# Side-chain replacements in a minibinder against ribosome hibernation promoting factor

Target, ribosome hibernation promoting factor: MKLNISGKNFTVTKALKDYAEKKLGKLERFFDSEVEAQVTLSVEKNRHIVEVTMPINGMLLRGETETYDMYSSIDAVVDKLEKQIEKYKTKTARNIKKKSFDYSGNGKKASNENEPRIVRIKKFALKPMDLEEAVMQMDLLGHDFFVFSNAETDEVNVVYKRRDGNYGLIEPELL

Starting binder: SRPLRIFRSVMRALKADPELADRGEEAMIAFYRYFVAENGNMSEEEERELARQMVEIYEEIRQ

In silico complex, binder last:
């Protein structure tokens, strides 16, 4: 797994980098190919924010959490991404008749009492973006279709890759 | 719901375009990623119901 870790308005320590690599690196086992993740760590007053974007085989997984502690925020975002990954895998398998296999890779979930100060885990939406950014994000992810909130119109749009190498835009009609 | 109305509108547009008519599954997957990411606090049951509704719409329009 390739992690691009950056700090916004603060310096990412080696300890934080090593911790993020260890925790997020565990997500690699859910995928058949090398995956890439963009990780942004930031602190705003007492809010420790972790934003992760993972382009995976035509899918964008994005999670953002904030807690009182950066290590807790990393833990929470990993849990959130794991849940999204499991949903993706379940959907992909739905159209195939399943044989009985016992090969679930899900971690054991222990009841845990050492989360004393999670003040808030923020619920997340993808940030609005303009068309040029959406095309760039789709290309970076290796996707052929990309759904986004258009910052200019406040509408949900779809950008897609045409077979001639150009891009198309779908602006859904709202009735 | 409004998200599913948007999804339905896109699926109809794809079906109507000969160059896009066979790309409905790609679009459905892209919309599912968007809805899940936008609503990162949905329960497992809610996400399963969303996926069921989207597959139902996709199958309906594909006919």
């Amino acid at each position: 797994m390739k992690l691009n870790i950056s700090g916004k308005n603060f310096t990412v320590t080696k300890a934080l980098k090593d911790y993020a690599e260890k925790k997020l690196g565990k997500l690699e086992r859910f995928f058949d190919s090398e995956v890439e993740a963009q990780v942004t760590l930031s602190v705003e007053k007492n809010r420790h924010i972790v934003e992760v974007t993972m382009p995976i085989n035509g899918m964008l997984l994005r999670g953002e959490t904030e807690t009182y502690d950066m290590y807790s925020s990393i833990d929470a975002v990993v849990d959130k991404l794991e849940k999204q990954i499991e949903k993706y895998k379940t959907k992909t398998a739905r159209n195939i008749k399943k044989k009985s296999f016992d090969y679930s890779g899900n971690g054991k979930k222990a009841s845990n009492e050492n989360e004393p100060r999670i003040v808030r885990i923020k619920k997340f939406a993808l940030k609005p973006m303009d068309l040029e950014e959406a095309v760039m994000q789709m290309d970076l992810l290796g996707h052929d279709f990309f759904v986004f909130s258009n910052a200019e119109t406040d509408e949900v749009n779809v950008v897609y890759k045409r077979r001639d190498g150009n891009y198309g835009l779908i602006e859904p009609e709202l009735l | 719901s409004r998200p599913l109305r948007i999804f339905r509108s896109v699926m109809r547009a794809l079906k109507a375009d000969p160059e896009l008519a066979d790309r409905g599954e790609e679009a459905m997957i892209a919309f599912y990623r968007y809805f899940v990411a936008e609503n990162g606090n949905m329960s497992e049951e809610e996400e399963r119901e969303l996926a069921r509704q989207m597959v139902e719409i996709y199958e309906e329009i594909r006919q």

All structures and binding effects described here were predicted by computation, and none was measured in a laboratory.

1. Glu26Asp on the binder left predicted binding level with the starting design, which remained the current lead. The binder shifted, but the shorter side chain in helix 2 still lay against the target's Phe145 and near its Asp144. Exchanging one acid for another preserved both the contact and the potentially unfavorable pairing of negative charges.

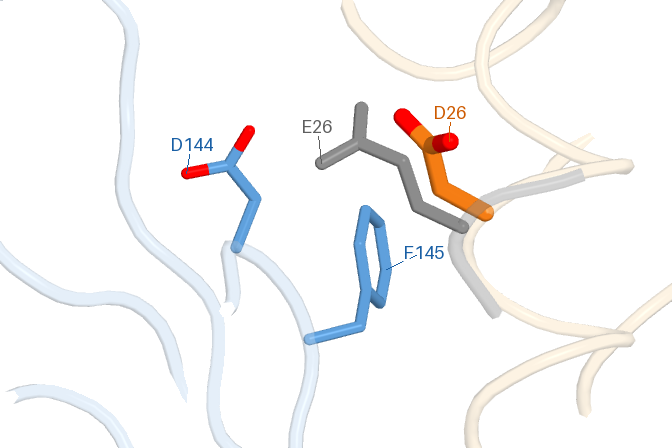
Glu26Asp beside the target's Asp144 and Phe145, with the old side chain in gray, the new one in orange and target residues in blue. Dashes in these pictures mark polar contacts in a single prediction; the text goes by what most predictions agree on, which may be fewer bonds.

2. The outcome of Tyr34Phe was no real change in predicted binding. Although the binder moved, phenylalanine kept the tyrosine's contacts from helix 2 to the target's Leu126, Val147, Phe148 and Val156. The hydroxyl group therefore appeared dispensable on this nonpolar surface, and the current lead stood.

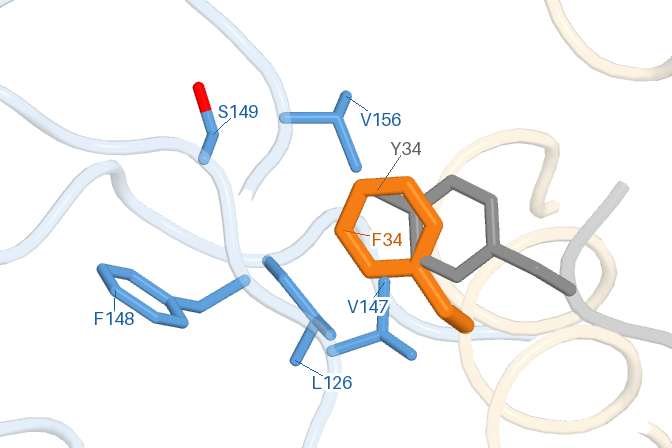
Tyr34Phe with the target's Leu126, Val147, Phe148, Ser149 and Val156.

3. With Tyr32Lys, the predicted affinity of the current lead was retained. Neither side chain at this helix 2 position made a persistent contact with the target, which probably explained why a charged chain could stand in for an aromatic ring. The replacement was not kept.

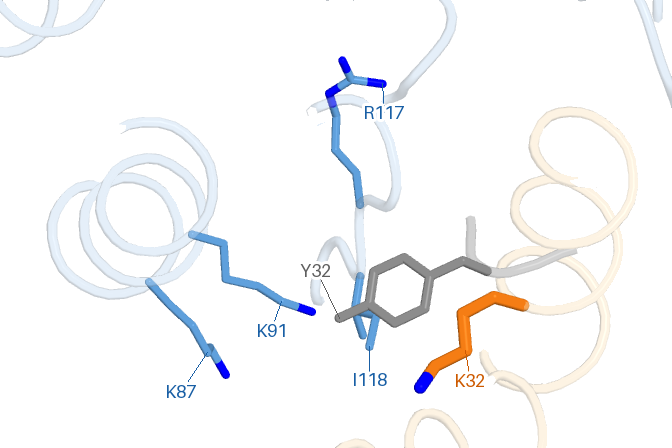
Tyr32Lys with the target's Lys87, Lys91, Arg117 and Ile118.

4. The modelled grip of the Leu20Gln and Glu47Asp candidate on the target loosened. Glutamine, in the loop after helix 1, still touched the target's Tyr160, but a polar amide may have suited that ring less well than leucine did. Position 47, in helix 3, had no stable contact before or after. The binder also moved, and the loss could not be assigned to either replacement alone.

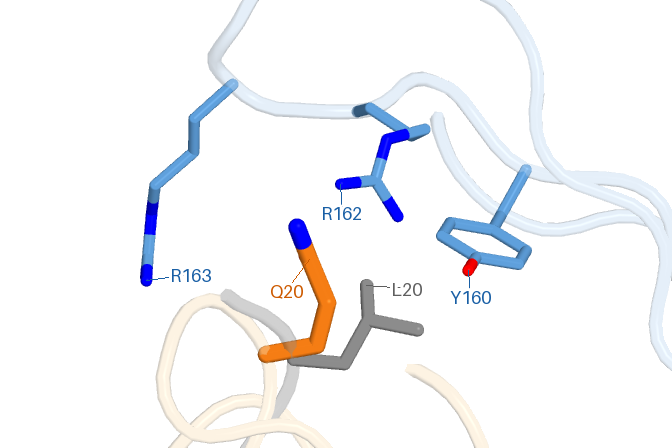
Leu20Gln with the target's Tyr160, Arg162 and Arg163, the old binder superimposed on the new pose.

5. Ala27Thr with Ala37Leu sent predicted binding far below that of the current lead. These helix 2 alanines had rested against the target's Phe145 and Leu126, respectively, and the candidate could not be placed reliably on the target. A larger side chain may have crowded a close fit at either site or both.

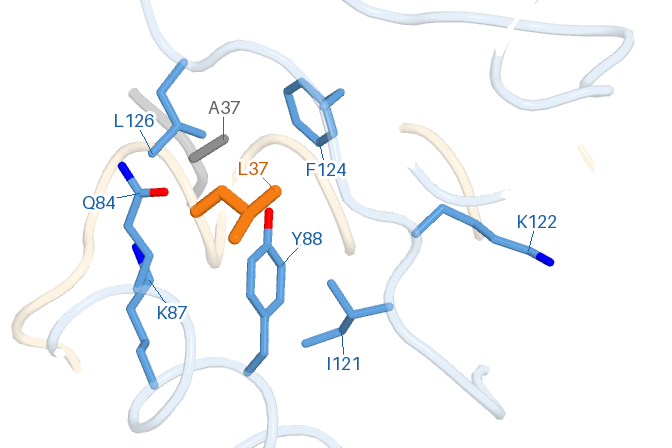
Ala37Leu among target residues including Tyr88, Ile121, Phe124 and Leu126.

6. The outcome of Arg23His with Glu47Gln was essentially unchanged predicted binding. Histidine in the binder's loop kept contact with the target's Phe145, but lost both the hydrogen bond to the Lys161 backbone and the like-charge approach to Arg163. Binder Gln47 only grazed the target's Pro55 and Gly58. In the altered pose, binder Glu25 formed a salt bridge with target Arg62, possibly offsetting the lost bond. Neither replacement was kept.

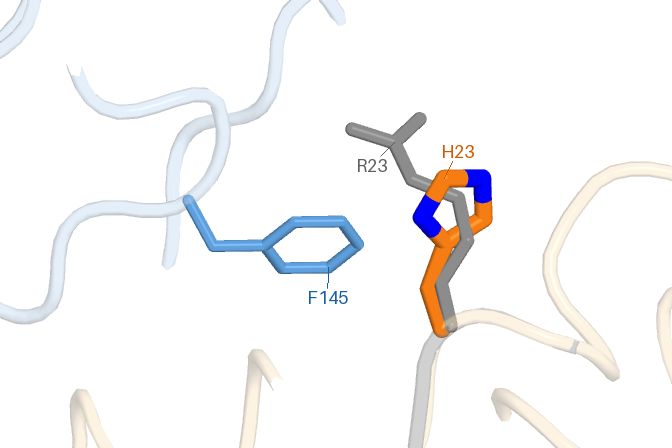
Arg23His beside the target's Phe145, the old binder superimposed on the new pose.

7. With Ile6Leu and Arg23Lys, predicted affinity diminished relative to the current lead. Leucine in helix 1 preserved the nonpolar contacts with the target's Val156, Pro172 and Leu174. Lysine still met the target's Phe145 but no longer bonded to its Lys161 backbone. That loss was a plausible cause, although this pair did not separate the two effects.

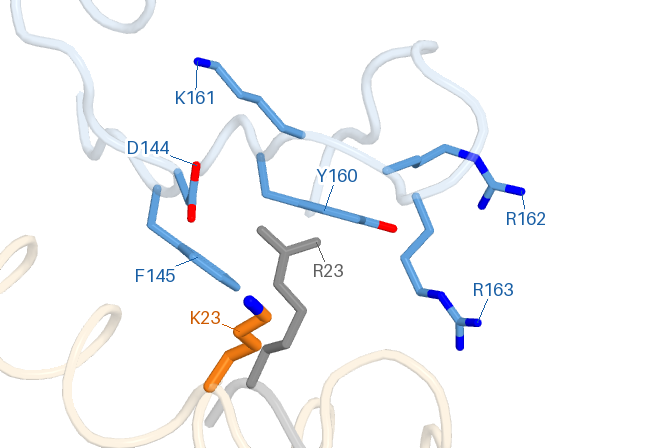
Arg23Lys with the target's Asp144, Phe145 and Tyr160 through Arg163.

8. The computed grip of the Tyr34Glu candidate loosened greatly. No dependable bound arrangement emerged, so its contacts could not be read. Tyrosine had lain among the target's Leu126, Val147, Phe148 and Val156, where a carboxylate would probably have to shed water without finding a compensating charge.

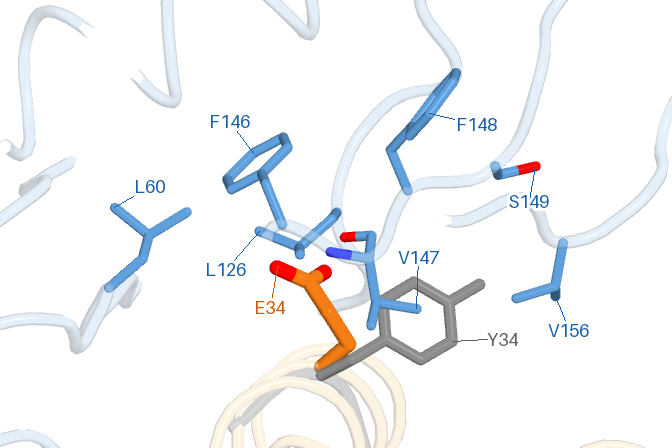
Tyr34Glu near the target's Leu126, Val147, Phe148 and Val156, the candidate superimposed on the earlier design's pose.

9. Leu20Tyr with Arg33Lys brought predicted binding down from the current lead. Tyrosine touched the target's Phe145 as well as Tyr160, while lysine in helix 2 kept the target's Met59 and lost His143. As the binder shifted, its Glu19 lost a salt bridge to target Arg162, and its Arg23 left target Phe145 and Lys161. The bulky ring may have displaced its loop neighbors, though its effect was not isolated.

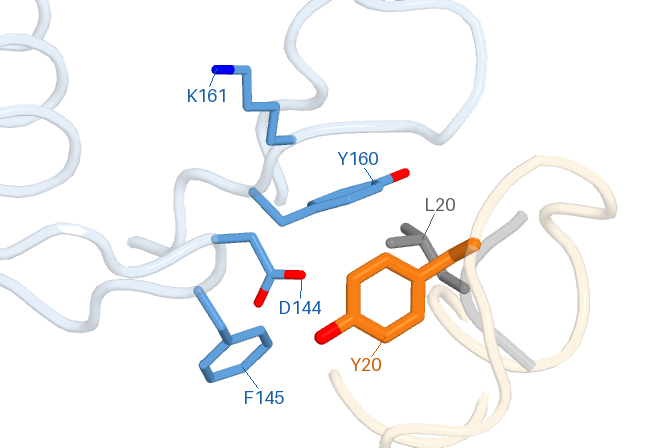
Leu20Tyr with the target's Asp144, Phe145, Tyr160 and Lys161, the old binder superimposed on the new pose.

10. The outcome of Arg23Ser with Glu38Asn was a loss of predicted binding. Serine remained against the target's Phe145 but gave up the hydrogen bond to its Lys161 backbone. Position 38, in helix 2, only skimmed the target's Phe124, Ala125 and Leu126 with either side chain. The contacts thus pointed toward position 23, without proving it responsible.

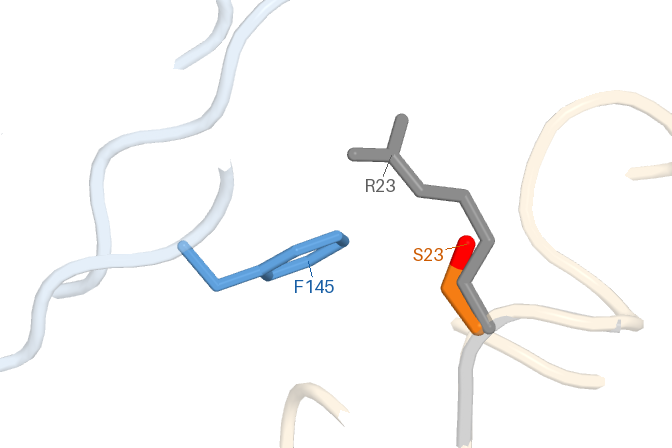
Arg23Ser beside the target's Phe145, the old binder superimposed on the new pose.

11. With Arg23Lys alone, predicted affinity fell below that of the current lead. The binder moved, again keeping the contact with target Phe145 and losing the bond to target Lys161. This replacement was thus sufficient to cause a decline like that of candidate 7. Positive charge was apparently not enough: arginine's longer reach and multiple hydrogen-bond donors probably mattered.

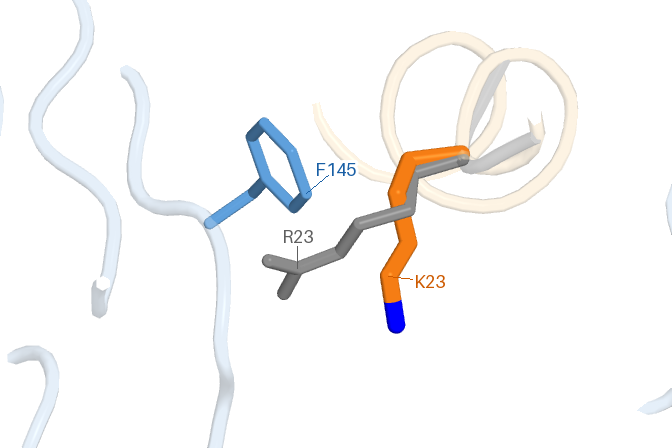
Arg23Lys beside the target's Phe145, the old binder superimposed on the new pose.

12. The modelled grip of the Tyr34Val candidate neither tightened nor loosened. Of the tyrosine's target partners, valine kept only Val147, but it gained Met59 and Phe124 as the binder resettled. Binder Pro3 and Ile6 also reached target Phe124. Together with phenylalanine and glutamate, this suggested that nonpolar character mattered more here than a ring. The current lead stood.

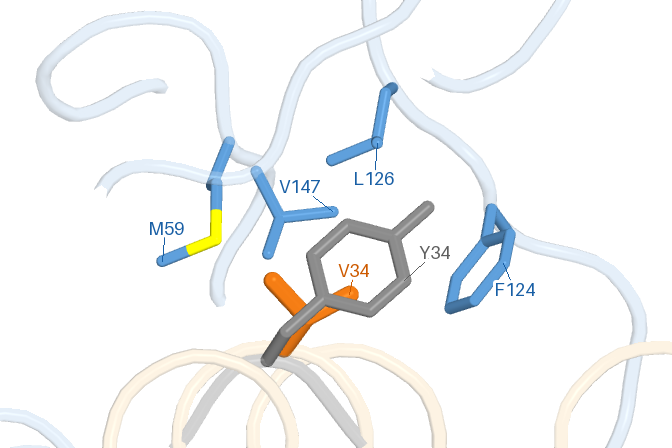
Tyr34Val with the target's Met59, Phe124, Leu126 and Val147, the old binder superimposed on the new pose.

13. Ala13Lys with Glu38Ala raised predicted binding above the current lead. Alanine 13, in helix 1, had made no lasting contact. Lysine lay along the target's Ile170 and Glu173, hydrogen-bonded to the Glu171 backbone and formed a salt bridge with Glu173, using both its hydrocarbon stem and its charged tip. Binder Ala38 settled against target Leu126, and the shifted pose brought binder Tyr32 onto target Leu60. The lysine contacts offered an explanation, but neither replacement was tested alone. Both were carried forward in the new lead.

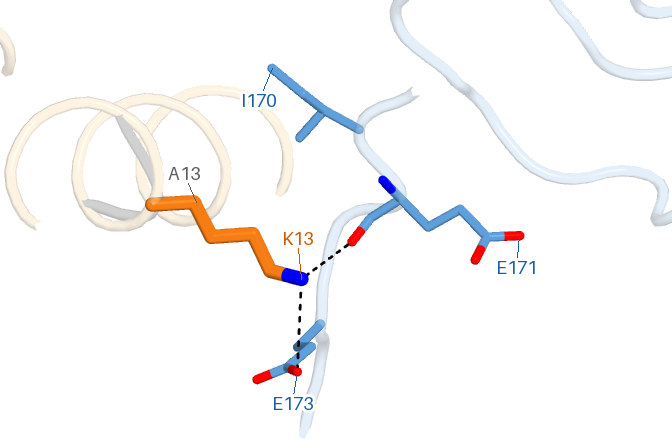
Ala13Lys with the target's Ile170, Glu171 and Glu173, the old binder superimposed on the new pose.

14. The outcome of Arg33Glu was a gain in predicted binding. Arginine had touched and hydrogen-bonded to the target's His143, whereas glutamate lay against its Met59 and hydrogen-bonded to Tyr88, whose hydroxyl is a suitable donor for a carboxylate. Binder Glu25 also gained a salt bridge with target Lys80, and binder Arg48 reached target Pro55. These additions apparently outweighed the contacts lost, including that of binder Ala38 with target Leu126. This candidate became the current lead.

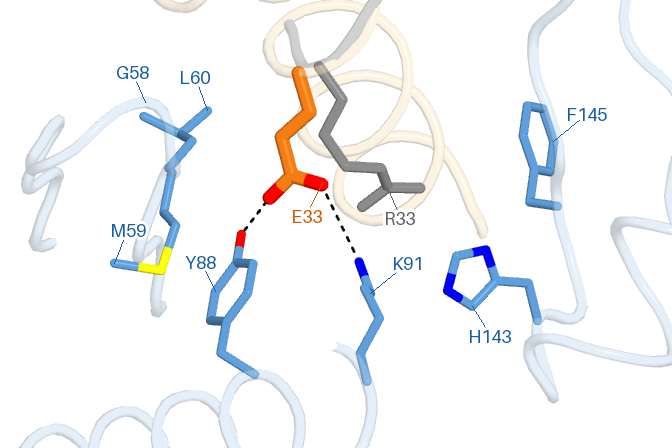
Arg33Glu among target residues including Met59, Tyr88, Lys91 and His143.

15. With Glu25Asn, predicted affinity stayed about the same. Glutamate in helix 2 had formed salt bridges with the target's Arg62 and Lys80 but sat near its like-charged Glu64. Neutral asparagine hydrogen-bonded to both Arg62 and Glu64. Relief of repulsion and new hydrogen bonds may have balanced the lost bridges, and the current lead kept its glutamate.

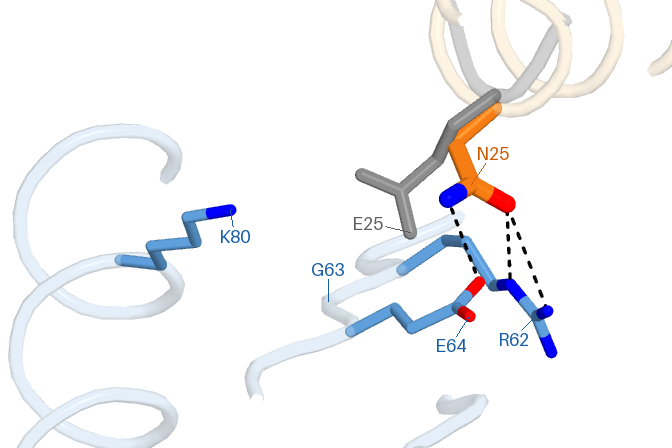
Glu25Asn with the target's Arg62, Gly63, Glu64 and Lys80.

16. The computed grip of the Arg48Asn candidate loosened sharply. Arginine in helix 3 had lain against the target's Glu36 and Pro55 and formed a salt bridge with Glu36. The short, neutral asparagine instead hydrogen-bonded to target Lys97 in a changed pose, and binder Glu25 lost its hold on target Arg62. Arginine therefore seemed to help position this side of the binder.

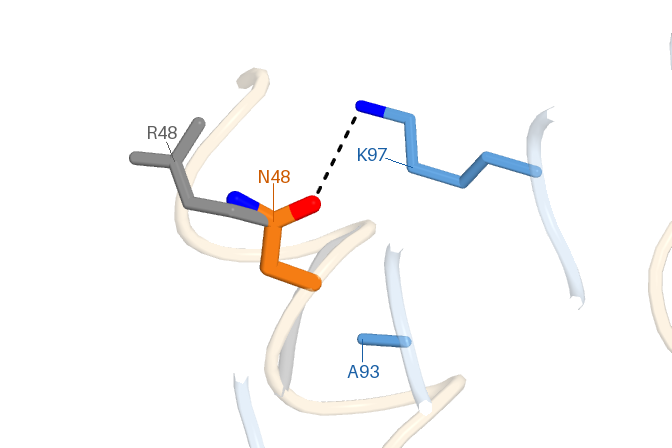
Arg48Asn with the target's Ala93 and Lys97, the old binder superimposed on the new pose.

17. Arg48Phe on the binder put predicted binding far below the current lead. The ring touched the target's Met59 in place of Glu36 and Pro55, and binder Glu25 lost its bridge to target Lys80. Since a small polar residue and a large nonpolar one both fared poorly, the missing salt bridge to target Glu36 was a likely common cause.

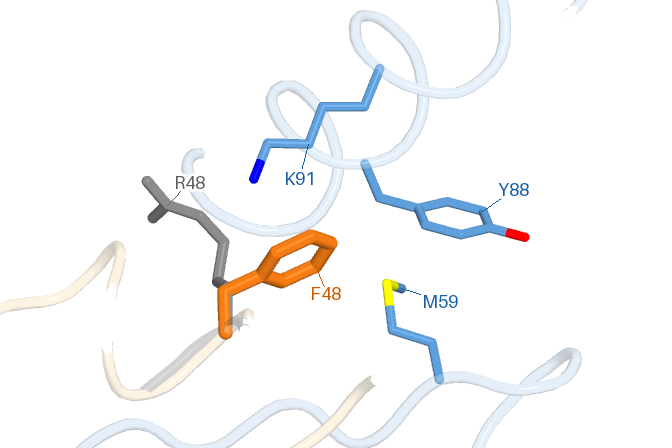
Arg48Phe with the target's Met59, Tyr88 and Lys91.

18. The outcome of Tyr32Ser was weaker predicted binding. In the current lead, tyrosine covered the target's Met59 and Leu60, whereas serine reached only Leu60, so reduced nonpolar coverage probably contributed. Position 32 had tolerated lysine in candidate 3, but it then had no steady partner. Its importance appeared to depend on how the binder sat.

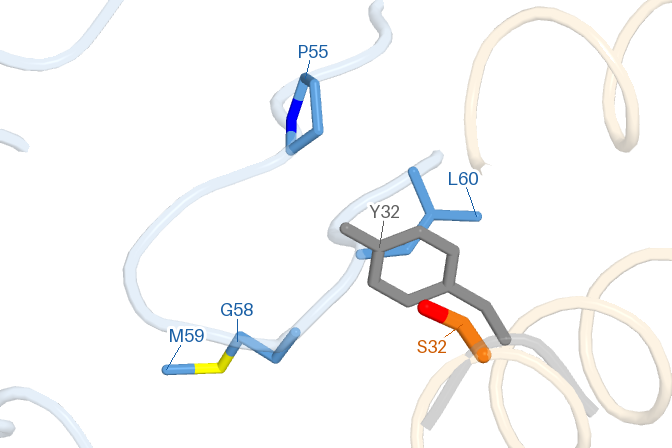
Tyr32Ser with the target's Pro55, Gly58, Met59 and Leu60.

19. With Arg23Glu, predicted affinity dropped below that of the current lead. Glutamate kept contact with the target's Phe145 but lost arginine's hydrogen bonds to the Asp144 and Lys161 backbones. A carboxylate cannot donate to backbone carbonyls, and the target's acidic Asp144 may also have repelled it. The replacement was not kept.

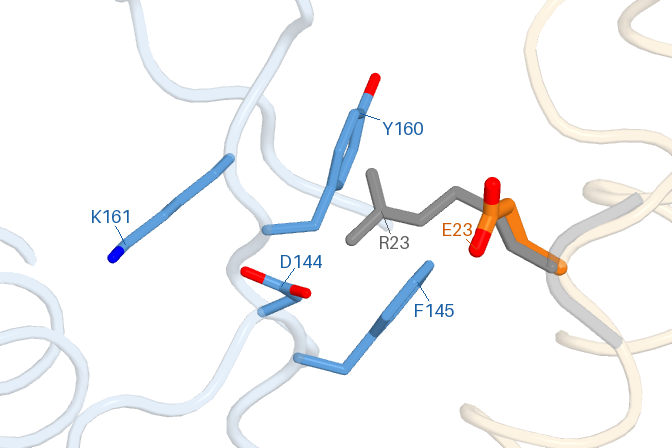
Arg23Glu with the target's Asp144, Phe145, Tyr160 and Lys161.

The best design was candidate 14, which carried Ala13Lys, Arg33Glu and Glu38Ala. Its predicted binding was far better than that of the starting design, and its interface was modelled with confidence.

Final binder: SRPLRIFRSVMRKLKADPELADRGEEAMIAFYEYFVAANGNMSEEEERELARQMVEIYEEIRQ

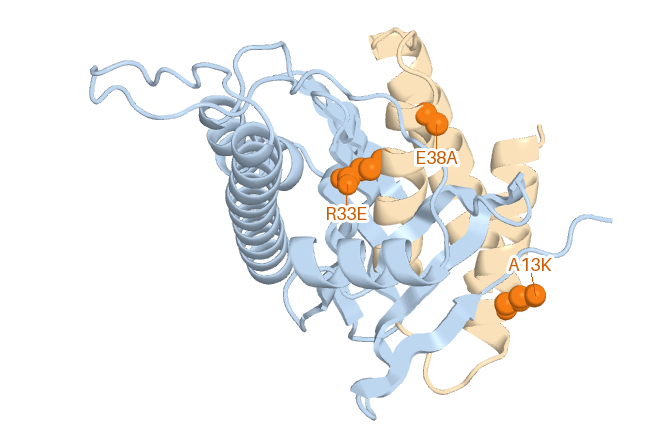
The whole final complex, with the target in pale blue, the binder in pale orange and the side chains that differ from the start as orange spheres.

The predictions favored a nonpolar center. Binder Ile6, Val10, Phe31 and Tyr34 covered the target surface around Val147, Val156, Val158 and Pro172, while binder Leu14 and Ala27 met target Phe145. Position 34 accepted phenylalanine or valine but not glutamate. Leucine at 20, against target Tyr160, and small residues at 27 and 37 were the safer choices, though these were changed only in pairs. A large side chain at 32 was preferred once it reached target Met59 and Leu60.

Around that center, the predictions favored charged side chains matched to particular partners: Lys13 for target Glu171 and Glu173 (introduced together with Ala38), Glu33 for target Tyr88, and Arg48 for target Glu36. Arg23 suited the target backbone at Asp144 and Lys161, and only histidine, accompanied by Glu47Gln, matched it. Position 25 accepted an acid or an amide. The changes to avoid were an acid at 34, loss of Arg48, lysine or glutamate at 23, and enlargement of both alanines at 27 and 37.